The binder covers a patch of the tail terminator protein made of helices, neighbouring loops and a few strand residues. The surface mixes charged and polar side chains, many of them arginines, with tryptophans and other hydrophobic groups.

Target sequence: MQIPTDITPRPDIEDILCDLLEQKVTQIVPMPKVVTELPADYEQYLEQTPFLTVRKTTGAGAVEAQVDVSFIEITVIYRSRREAWQLLNYLTAWLTSLDGAADLGPARLVSIEEVRSPVMPQWLNPEHRRVQADFRVEIRRPR

The starting design is a three-helix minibinder of 68 residues: REEAAVRRFRRMSREEKIAYIERYVETDLEAIEYLYEAAAGGSRRNLRFAQAEERGFLRFLAALLRAL

Backbone model:
Amino acid sequence: MQIPTDITPRPDIEDILCDLLEQKVTQIVPMPKVVTELPADYEQYLEQTPFLTVRKTTGAGAVEAQVDVSFIEITVIYRSRREAWQLLNYLTAWLTSLDGAADLGPARLVSIEEVRSPVMPQWLNPEHRRVQADFRVEIRRPR
Amino acid sequence: REEAAVRRFRRMSREEKIAYIERYVETDLEAIEYLYEAAAGGSRRNLRFAQAEERGFLRFLAALLRAL
């Protein structure tokens, strides 16, 4: 398939954030696996390895000429809910410490802010062993 | 509304149900305790999460108790 290149698509924020997180988590033992979609057999690995899921939600915010705003869910899934919260809190502190200076390749980070959202279905089934935080991410396109 | 975990719990034997509740209480309290410890320096964010975990814990526990 060939598609014209006269229109530039918006940056893929999920891929950008996954790449960013993958570099950071190399410092963590056991090293979390960063995904946008859980593999069908993920439960086999939860005793050894945390999973981080990155998901753009619907209803992205307003867009200015060169600025994209996205709302992102980050979920940690692991054998221990306590350890999942510890990991999520560590990554949240790191993500929200990034601003203006972070170069994300195809885009420049403007800000990452944690947003408040209702805590819903995860707590209804503790066997999922997952915890979640939500973020508003602003990026600036080059040029 | 009944979650799959509650349906599975309903099918357990009495001994399995007790062990399930004990494990759930032990593990979820550890997470709640961590969040309150993380909030001790004045973090309203961690306090909010701790309170949300407590509410979820109590609601799920009540659902299990109704399914005994």
């Amino acid at each position: 398939m060939q598609i014209p290149t006269d229109i530039t698509p918006r940056p893929d924020i999920e891929d950008i954030l996954c790449d960013l997180l993958e570099q950071k988590v190399t410092q963590i033992v056991p090293m979390p696996k960063v995904v946008t979609e859980l593999p069908a057999d993920y439960e086999q690995y939860l005793e050894q390895t945390p999973f981080l899921t990155v998901r753009k939600t619907t209803g992205a915010g307003a867009v200015e000429a060169q600025v994209d705003v996205s709302f992102i869910e980050i979920t940690v899934i692991y054998r221990s809910r306590r350890e999942a919260w510890q990991l999520l809190n560590y990554l949240t502190a790191w993500l929200t410490s990034l601003d203006g200076a972070a170069d994300l390749g195809p885009a420049r980070l403007v800000s990452i802010e944690e947003v408040r959202s209702p805590v819903m279905p995860q707590w209804l089934n503790p066997e999922h062993r997952r915890v979640q935080a939500d973020f508003r991410v602003e990026i600036r396109r080059p040029r | 509304r009944e979650e799959a975990a509650v349906r599975r719990f309903r099918r357990m034997s009495r001994e399995e149900k007790i062990a399930y509740i004990e494990r759930y209480v032990e593990t979820d309290l550890e997470a709640i305790e961590y969040l309150y410890e993380a909030a001790a320096g004045g973090s309203r964010r961690n306090l909010r999460f701790a309170q949300a975990e407590e509410r979820g814990f109590l609601r799920f526990l009540a659902a299990l108790l109704r399914a005994l």

All structures and binding outcomes described here are predicted, and none has been measured. Each step mutates the parent, meaning the best design up to that point, and is compared with it. Target residues are identified as such, and all others belong to the binder.

## Step 1: E3W+A52E

When E3W+A52E is introduced, the predicted complex is much weaker. E3, in helix 1, has no stable contact, while A52, in helix 3, rests against target V119. The variant cannot be placed reliably on the target. A larger, charged group beside that valine is a plausible cause, although the tryptophan may contribute.

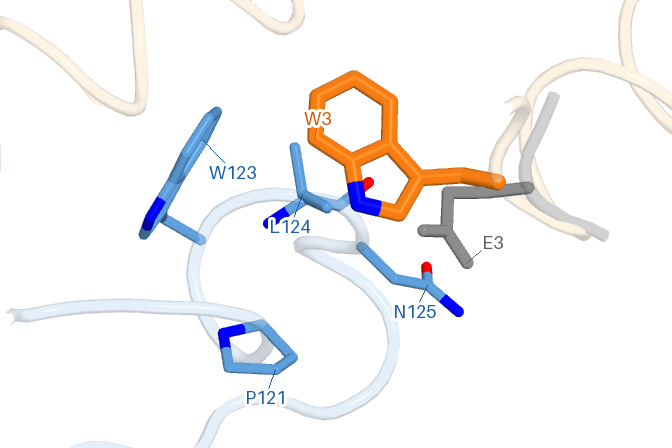
E3W in the parent's pose near target P121, W123, L124 and N125, with the old side chain gray, the new one orange and target residues blue. Dashes in these pictures mark polar contacts in a single prediction; the text goes by what most predictions agree on, which may be fewer bonds.

## Step 2: Y20E+E53Y

Y20E+E53Y is a probable impairment to modelled binding. Y20, in helix 2, lies against target E127 and hydrogen-bonds to it. E53, in helix 3, forms a salt bridge with target R81 and a hydrogen bond with target W85. The new contacts are uncertain, but the mutations would bring two acids together and remove a charge pair.

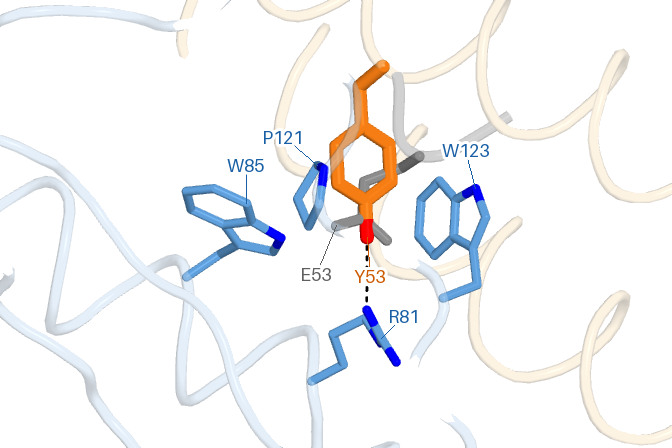
E53Y with target R81, W85, P121 and W123.

## Step 3: A31T+R59Y

With A31T+R59Y in place, the binder is predicted to underperform the parent. A31, in helix 2, sits against target R81, whereas R59, in helix 3, has no lasting partner. No dependable binding geometry emerges, perhaps because branched threonine crowds a space that fits alanine.

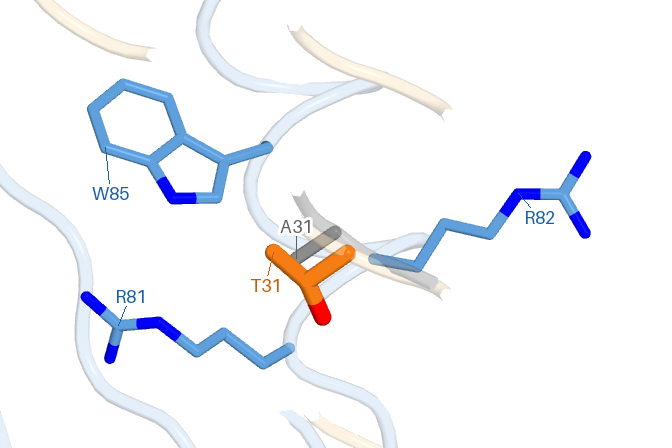
A31T with target R81, R82 and W85.

## Step 4: F49S+E53S

When F49S+E53S is introduced, the computed complex is far weaker. F49 covers target W85 and V119, and E53, one turn along helix 3, engages target R81 and W85. The variant's placement is unresolved. Serines are probably too short to replace either the aromatic surface or the salt bridge.

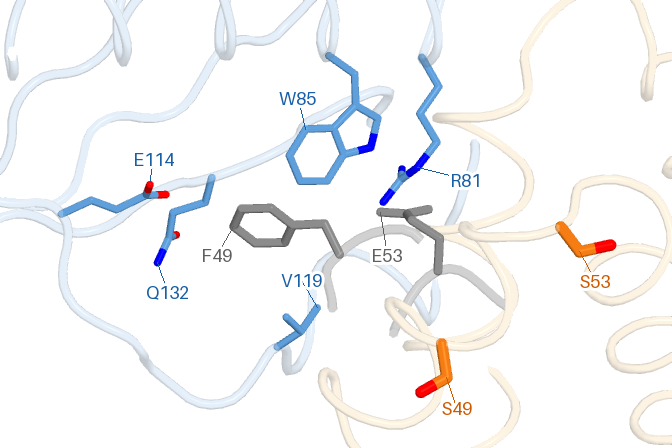
F49S+E53S in the parent's pose, with target R81, W85, E114, V119 and Q132.

## Step 5: A31G+F49H

A31G+F49H registers in the prediction as a probable impairment. The parent's A31 meets target R81 and its F49 meets target W85 and V119, but the replacements cannot be located with confidence. Glycine removes a methyl group and tends to loosen helices, while histidine offers a smaller, more polar ring. Either could account for the decline.

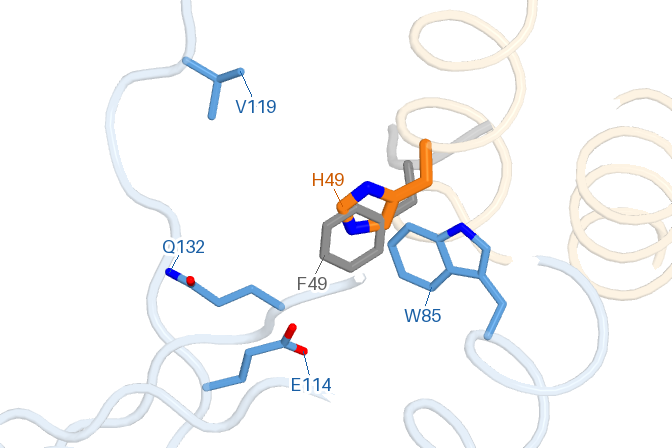
F49H with target W85, E114, V119 and Q132.

## Step 6: Y24F+E30D

With Y24F+E30D in place, the binder is predicted to outperform the parent. Both positions lie in helix 2. F24 keeps the contact that tyrosine makes with target P126. E30 only leans on target R82, whereas D30 adds a salt bridge and a backbone hydrogen bond with it. The shorter acid may meet the arginine at a better angle, though its effect is not isolated. Both mutations are carried forward.

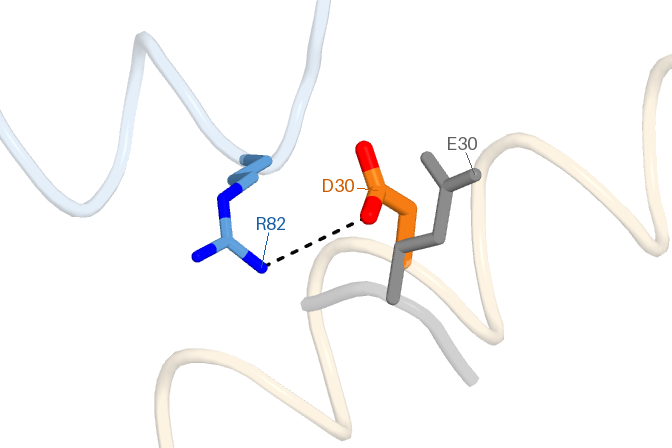
E30D with target R82.

## Step 7: Y34K+R55V

When Y34K+R55V is introduced, the modelled complex is much weaker. Y34, in helix 2, spans target R82, W85 and Q86 and hydrogen-bonds to target N89; R55, in helix 3, makes no persistent contact. The variant finds no clear orientation. Lysine would give up the broad ring and bring positive charge near an arginine, making it the likelier cause.

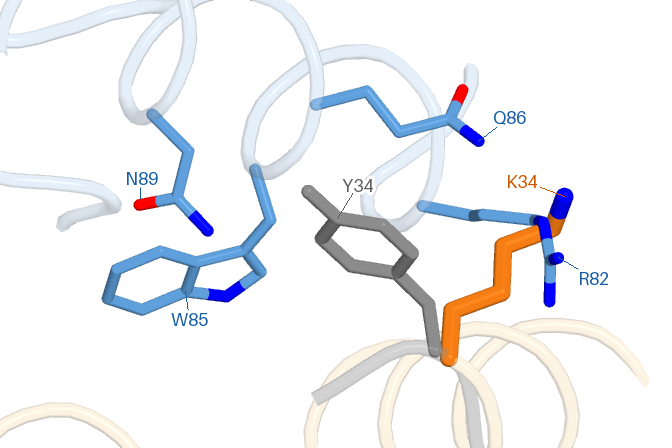
Y34K in the parent's pose, with target R82, W85, Q86 and N89.

## Step 8: A5Y+F24E

A5Y+F24E is a probable impairment to predicted binding, and a large one. In the parent, A5 of helix 1 grazes target N125 and F24 rests on target P126. The variant docks differently, with Y5 against target R143 and E24 forming salt bridges to target R141 and R143. These new charge pairs apparently fail to compensate for leaving the original arrangement.

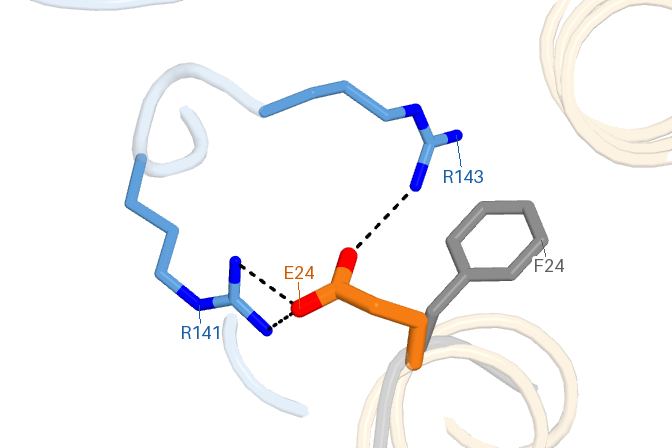
F24E with target R141 and R143, the parent overlaid on the variant's pose.

## Step 9: T27D+E37G

With T27D+E37G in place, the binder is expected to bind better than the parent. T27, in helix 2, only brushes target R81. D27 nestles against target S80 and R81, hydrogen-bonds to the serine and to the arginine's backbone, and forms a salt bridge with target R129. Further along the helix, G37 gives up the salt bridge from E37 to target R82.

Elsewhere, Y20 gains packing against target E127 and A31 against target R82, while D30 loses its salt bridge and backbone hydrogen bond to target R82. The network around D27 plausibly outweighs these losses. Both mutations pass into the parent.

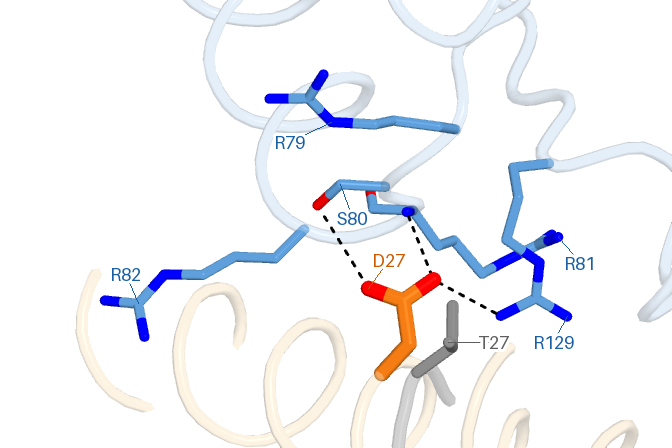
T27D with target R79, S80, R81, R82 and R129.

## Step 10: R8K+F24I

When R8K+F24I is introduced, the predicted complex is far weaker. R8, in helix 1, forms a salt bridge with target E127, and F24 now lies against target R129. Although the mutations conserve charge and hydrophobicity, no trustworthy pose results. The reach of arginine or the flat face of the ring may be what matters.

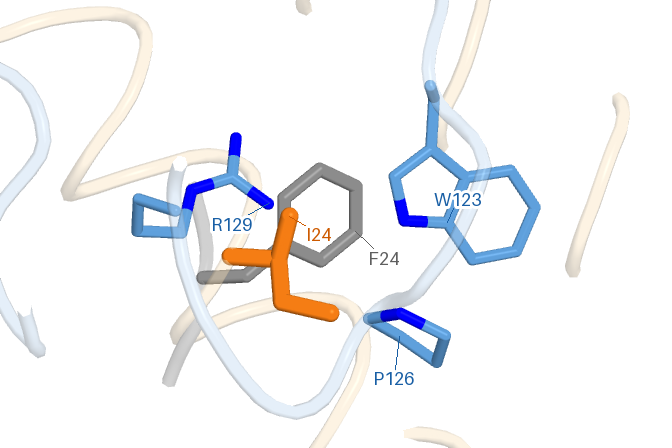
F24I with target W123, P126 and R129.

## Step 11: Y20E+D27L

For Y20E+D27L, the prediction is a severe impairment. Y20 contacts target E127, and D27 ties together target S80, R81 and R129. The new contacts are undetermined, but leucine cannot supply aspartate's hydrogen bonds or charge, and E20 may repel the target glutamate.

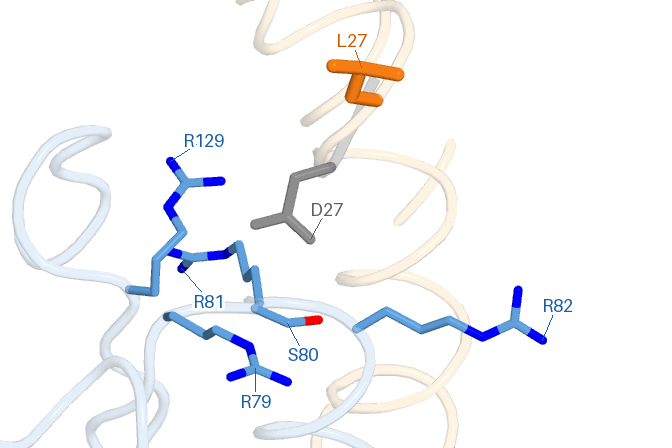
D27L in the parent's pose, with target R79, S80, R81, R82 and R129.

## Step 12: F24Q+D27A

With F24Q+D27A in place, the binder falls far below the parent in predicted binding. Both original residues engage target R129, one by packing and the other by charge. The variant has no well-defined position, possibly because that arginine loses two partners at once, and alanine also forfeits the hydrogen bonds around target S80.

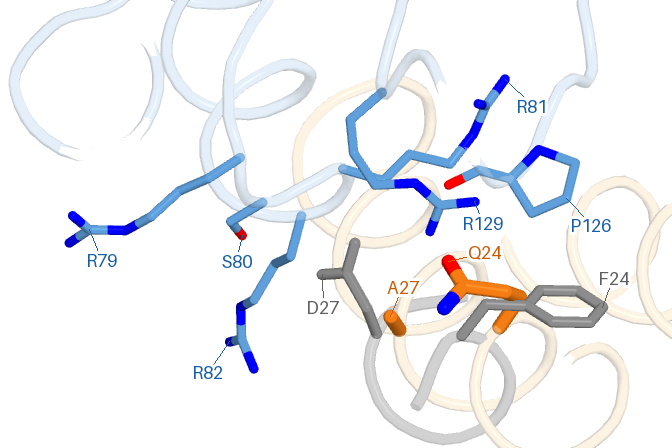
F24Q+D27A in the parent's pose, with target R79, S80, R81, R82, P126 and R129.

## Step 13: F24N+D27E

When F24N+D27E is introduced, the computed complex is much weaker. Position 27 keeps its charge, yet the binder cannot be placed reliably. Glutamate may be too long for the hydrogen bonds to target S80 and R81, but losing the ring against target R129 could equally explain the result.

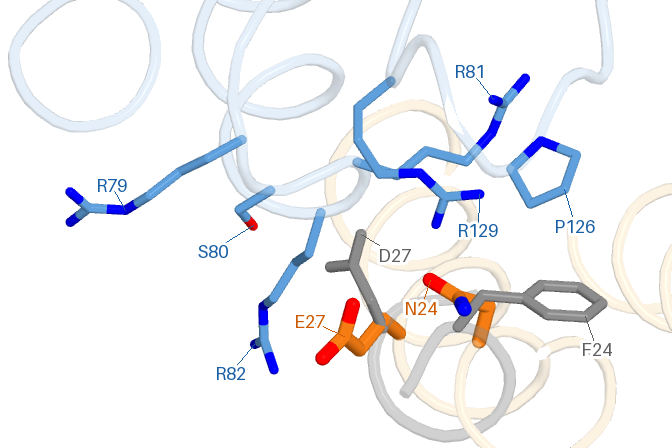
F24N+D27E in the parent's pose, with target R79, S80, R81, R82, P126 and R129.

## Step 14: L35Y+F60V

L35Y+F60V is modelled as a probable large impairment. L35, in helix 2, touches target W85, and F60, in helix 3, touches target P126. The variant's geometry is uncertain. Tyrosine may overfill the first site, while valine may fall short of the second.

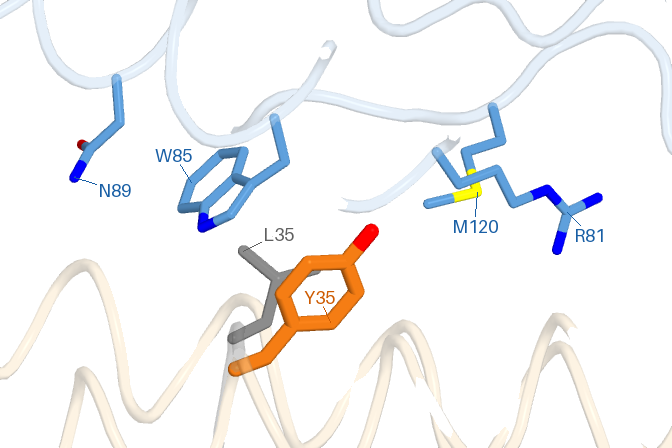
L35Y with target R81, W85, N89 and M120.

## Step 15: D28L+F57I

With D28L+F57I in place, the binder is predicted to trail the parent by a wide margin. D28, in helix 2, pairs with target R129 in this parent, while F57, in helix 3, has no consistent contact. No convincing pose is found. Removing an acid from this basic patch is the readier explanation, though isoleucine could also disturb the binder's own packing.

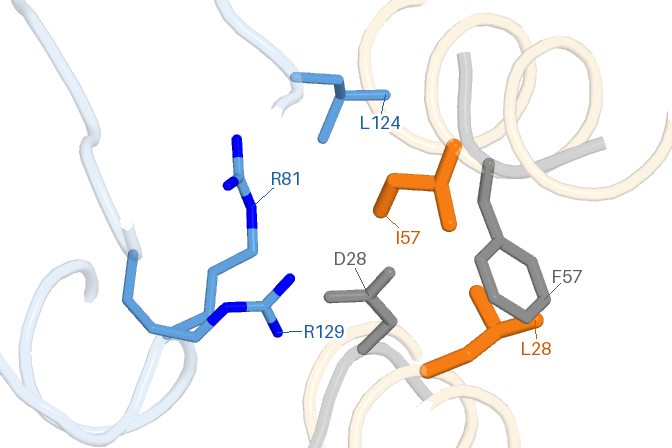
D28L+F57I in the parent's pose, with target R81, L124 and R129.

## Step 16: R1G+F24Y

When R1G+F24Y is introduced, the predicted complex is much tighter. Position 24 returns to its starting tyrosine, which keeps the ring's contact with target R129 and also reaches target E127. At the amino terminus, R1 has no stable contact, whereas G1 skims target L124, N125 and P126. E2 also settles against target P126, and F57 against target W123.

A smaller terminal residue and a more polar ring may together fit this stretch of the target more closely, but neither can be credited alone. Both are carried forward.

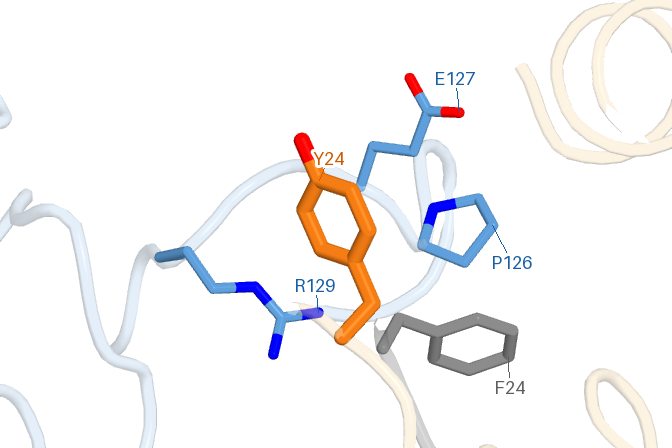
F24Y with target P126, E127 and R129.

## Step 17: D27N+E53I

D27N+E53I is a probable major impairment to computed binding. D27 pairs with target R129 amid several hydrogen bonds, and E53 pairs with target R81 while hydrogen-bonding to target W85 and W123. The variant's contacts are unresolved. Asparagine keeps roughly the shape of aspartate, but both salt bridges would go, along with the bonds to the tryptophans.

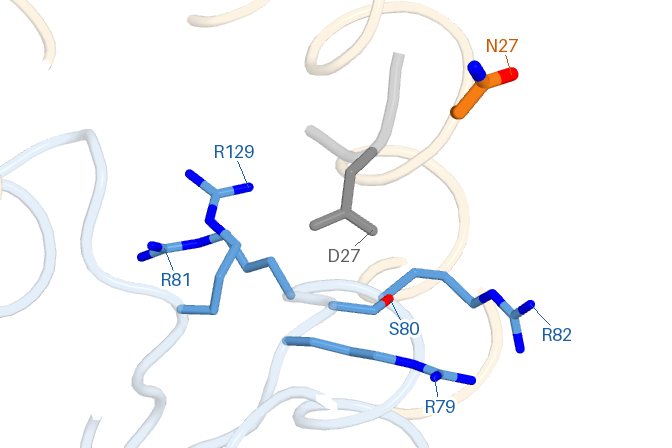
D27N in the parent's pose, with target R79, S80, R81, R82 and R129.

## Step 18: Y34N+F49M

With Y34N+F49M in place, the binder is expected to bind far less well than the parent. Both original rings press on target W85, and Y34 also reaches target R82, Q86 and N89. No secure placement emerges, and a short amide and a flexible methionine probably cannot reproduce that aromatic cover.

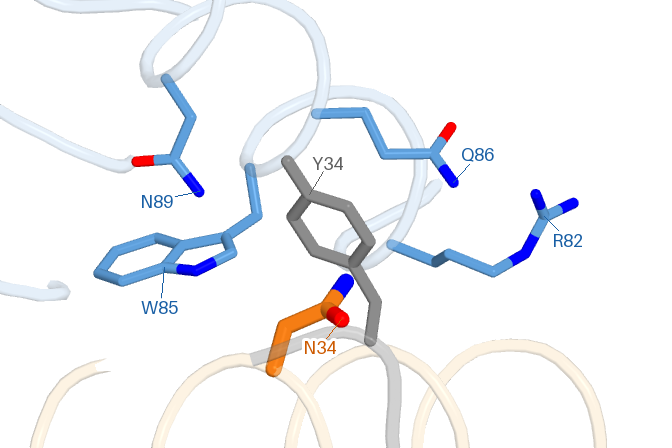
Y34N with target R82, W85, Q86 and N89.

## The resulting interface

The best design overall comes from step 16. It differs from the start by R1G+T27D+E30D+E37G, is predicted to bind far better, and has a confidently modelled interface.

Final sequence: GEEAAVRRFRRMSREEKIAYIERYVEDDLDAIEYLYGAAAGGSRRNLRFAQAEERGFLRFLAALLRAL

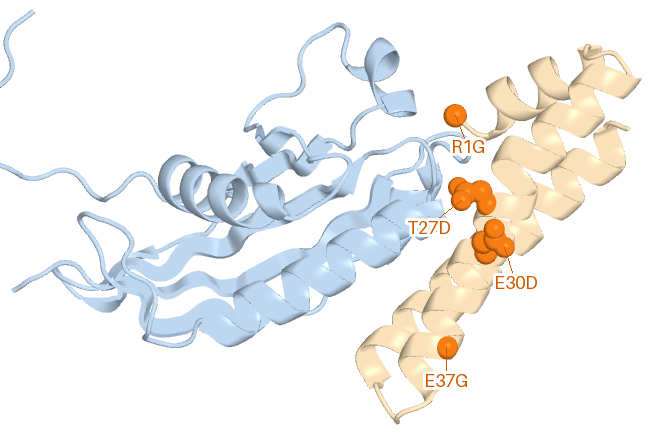
The final complex, with the target pale blue, the binder pale orange and side chains that differ from the start as orange spheres.

Because every step changes two residues, preferences at single positions remain inferences. The predictions favor acids facing the target's basic patch: D27 and D28 toward target R129, and E53 toward target R81. Aspartate at 27 also hydrogen-bonds to target S80 and the adjacent backbone, while glutamate at 53 reaches both target W85 and W123. The acid at 37 appears dispensable, at least alongside D27.

They also favor Y34, L35 and F49 around target W85, a small alanine at 31, and an aromatic ring at 24, with tyrosine in the best design. R8 and Y20 hold target E127, while F57 and F60 cover target W123. The changes they disfavor are those that neutralize the acids at 27, 28 or 53, trade interface rings for smaller or charged side chains, or add bulk at 31, 35 or 52.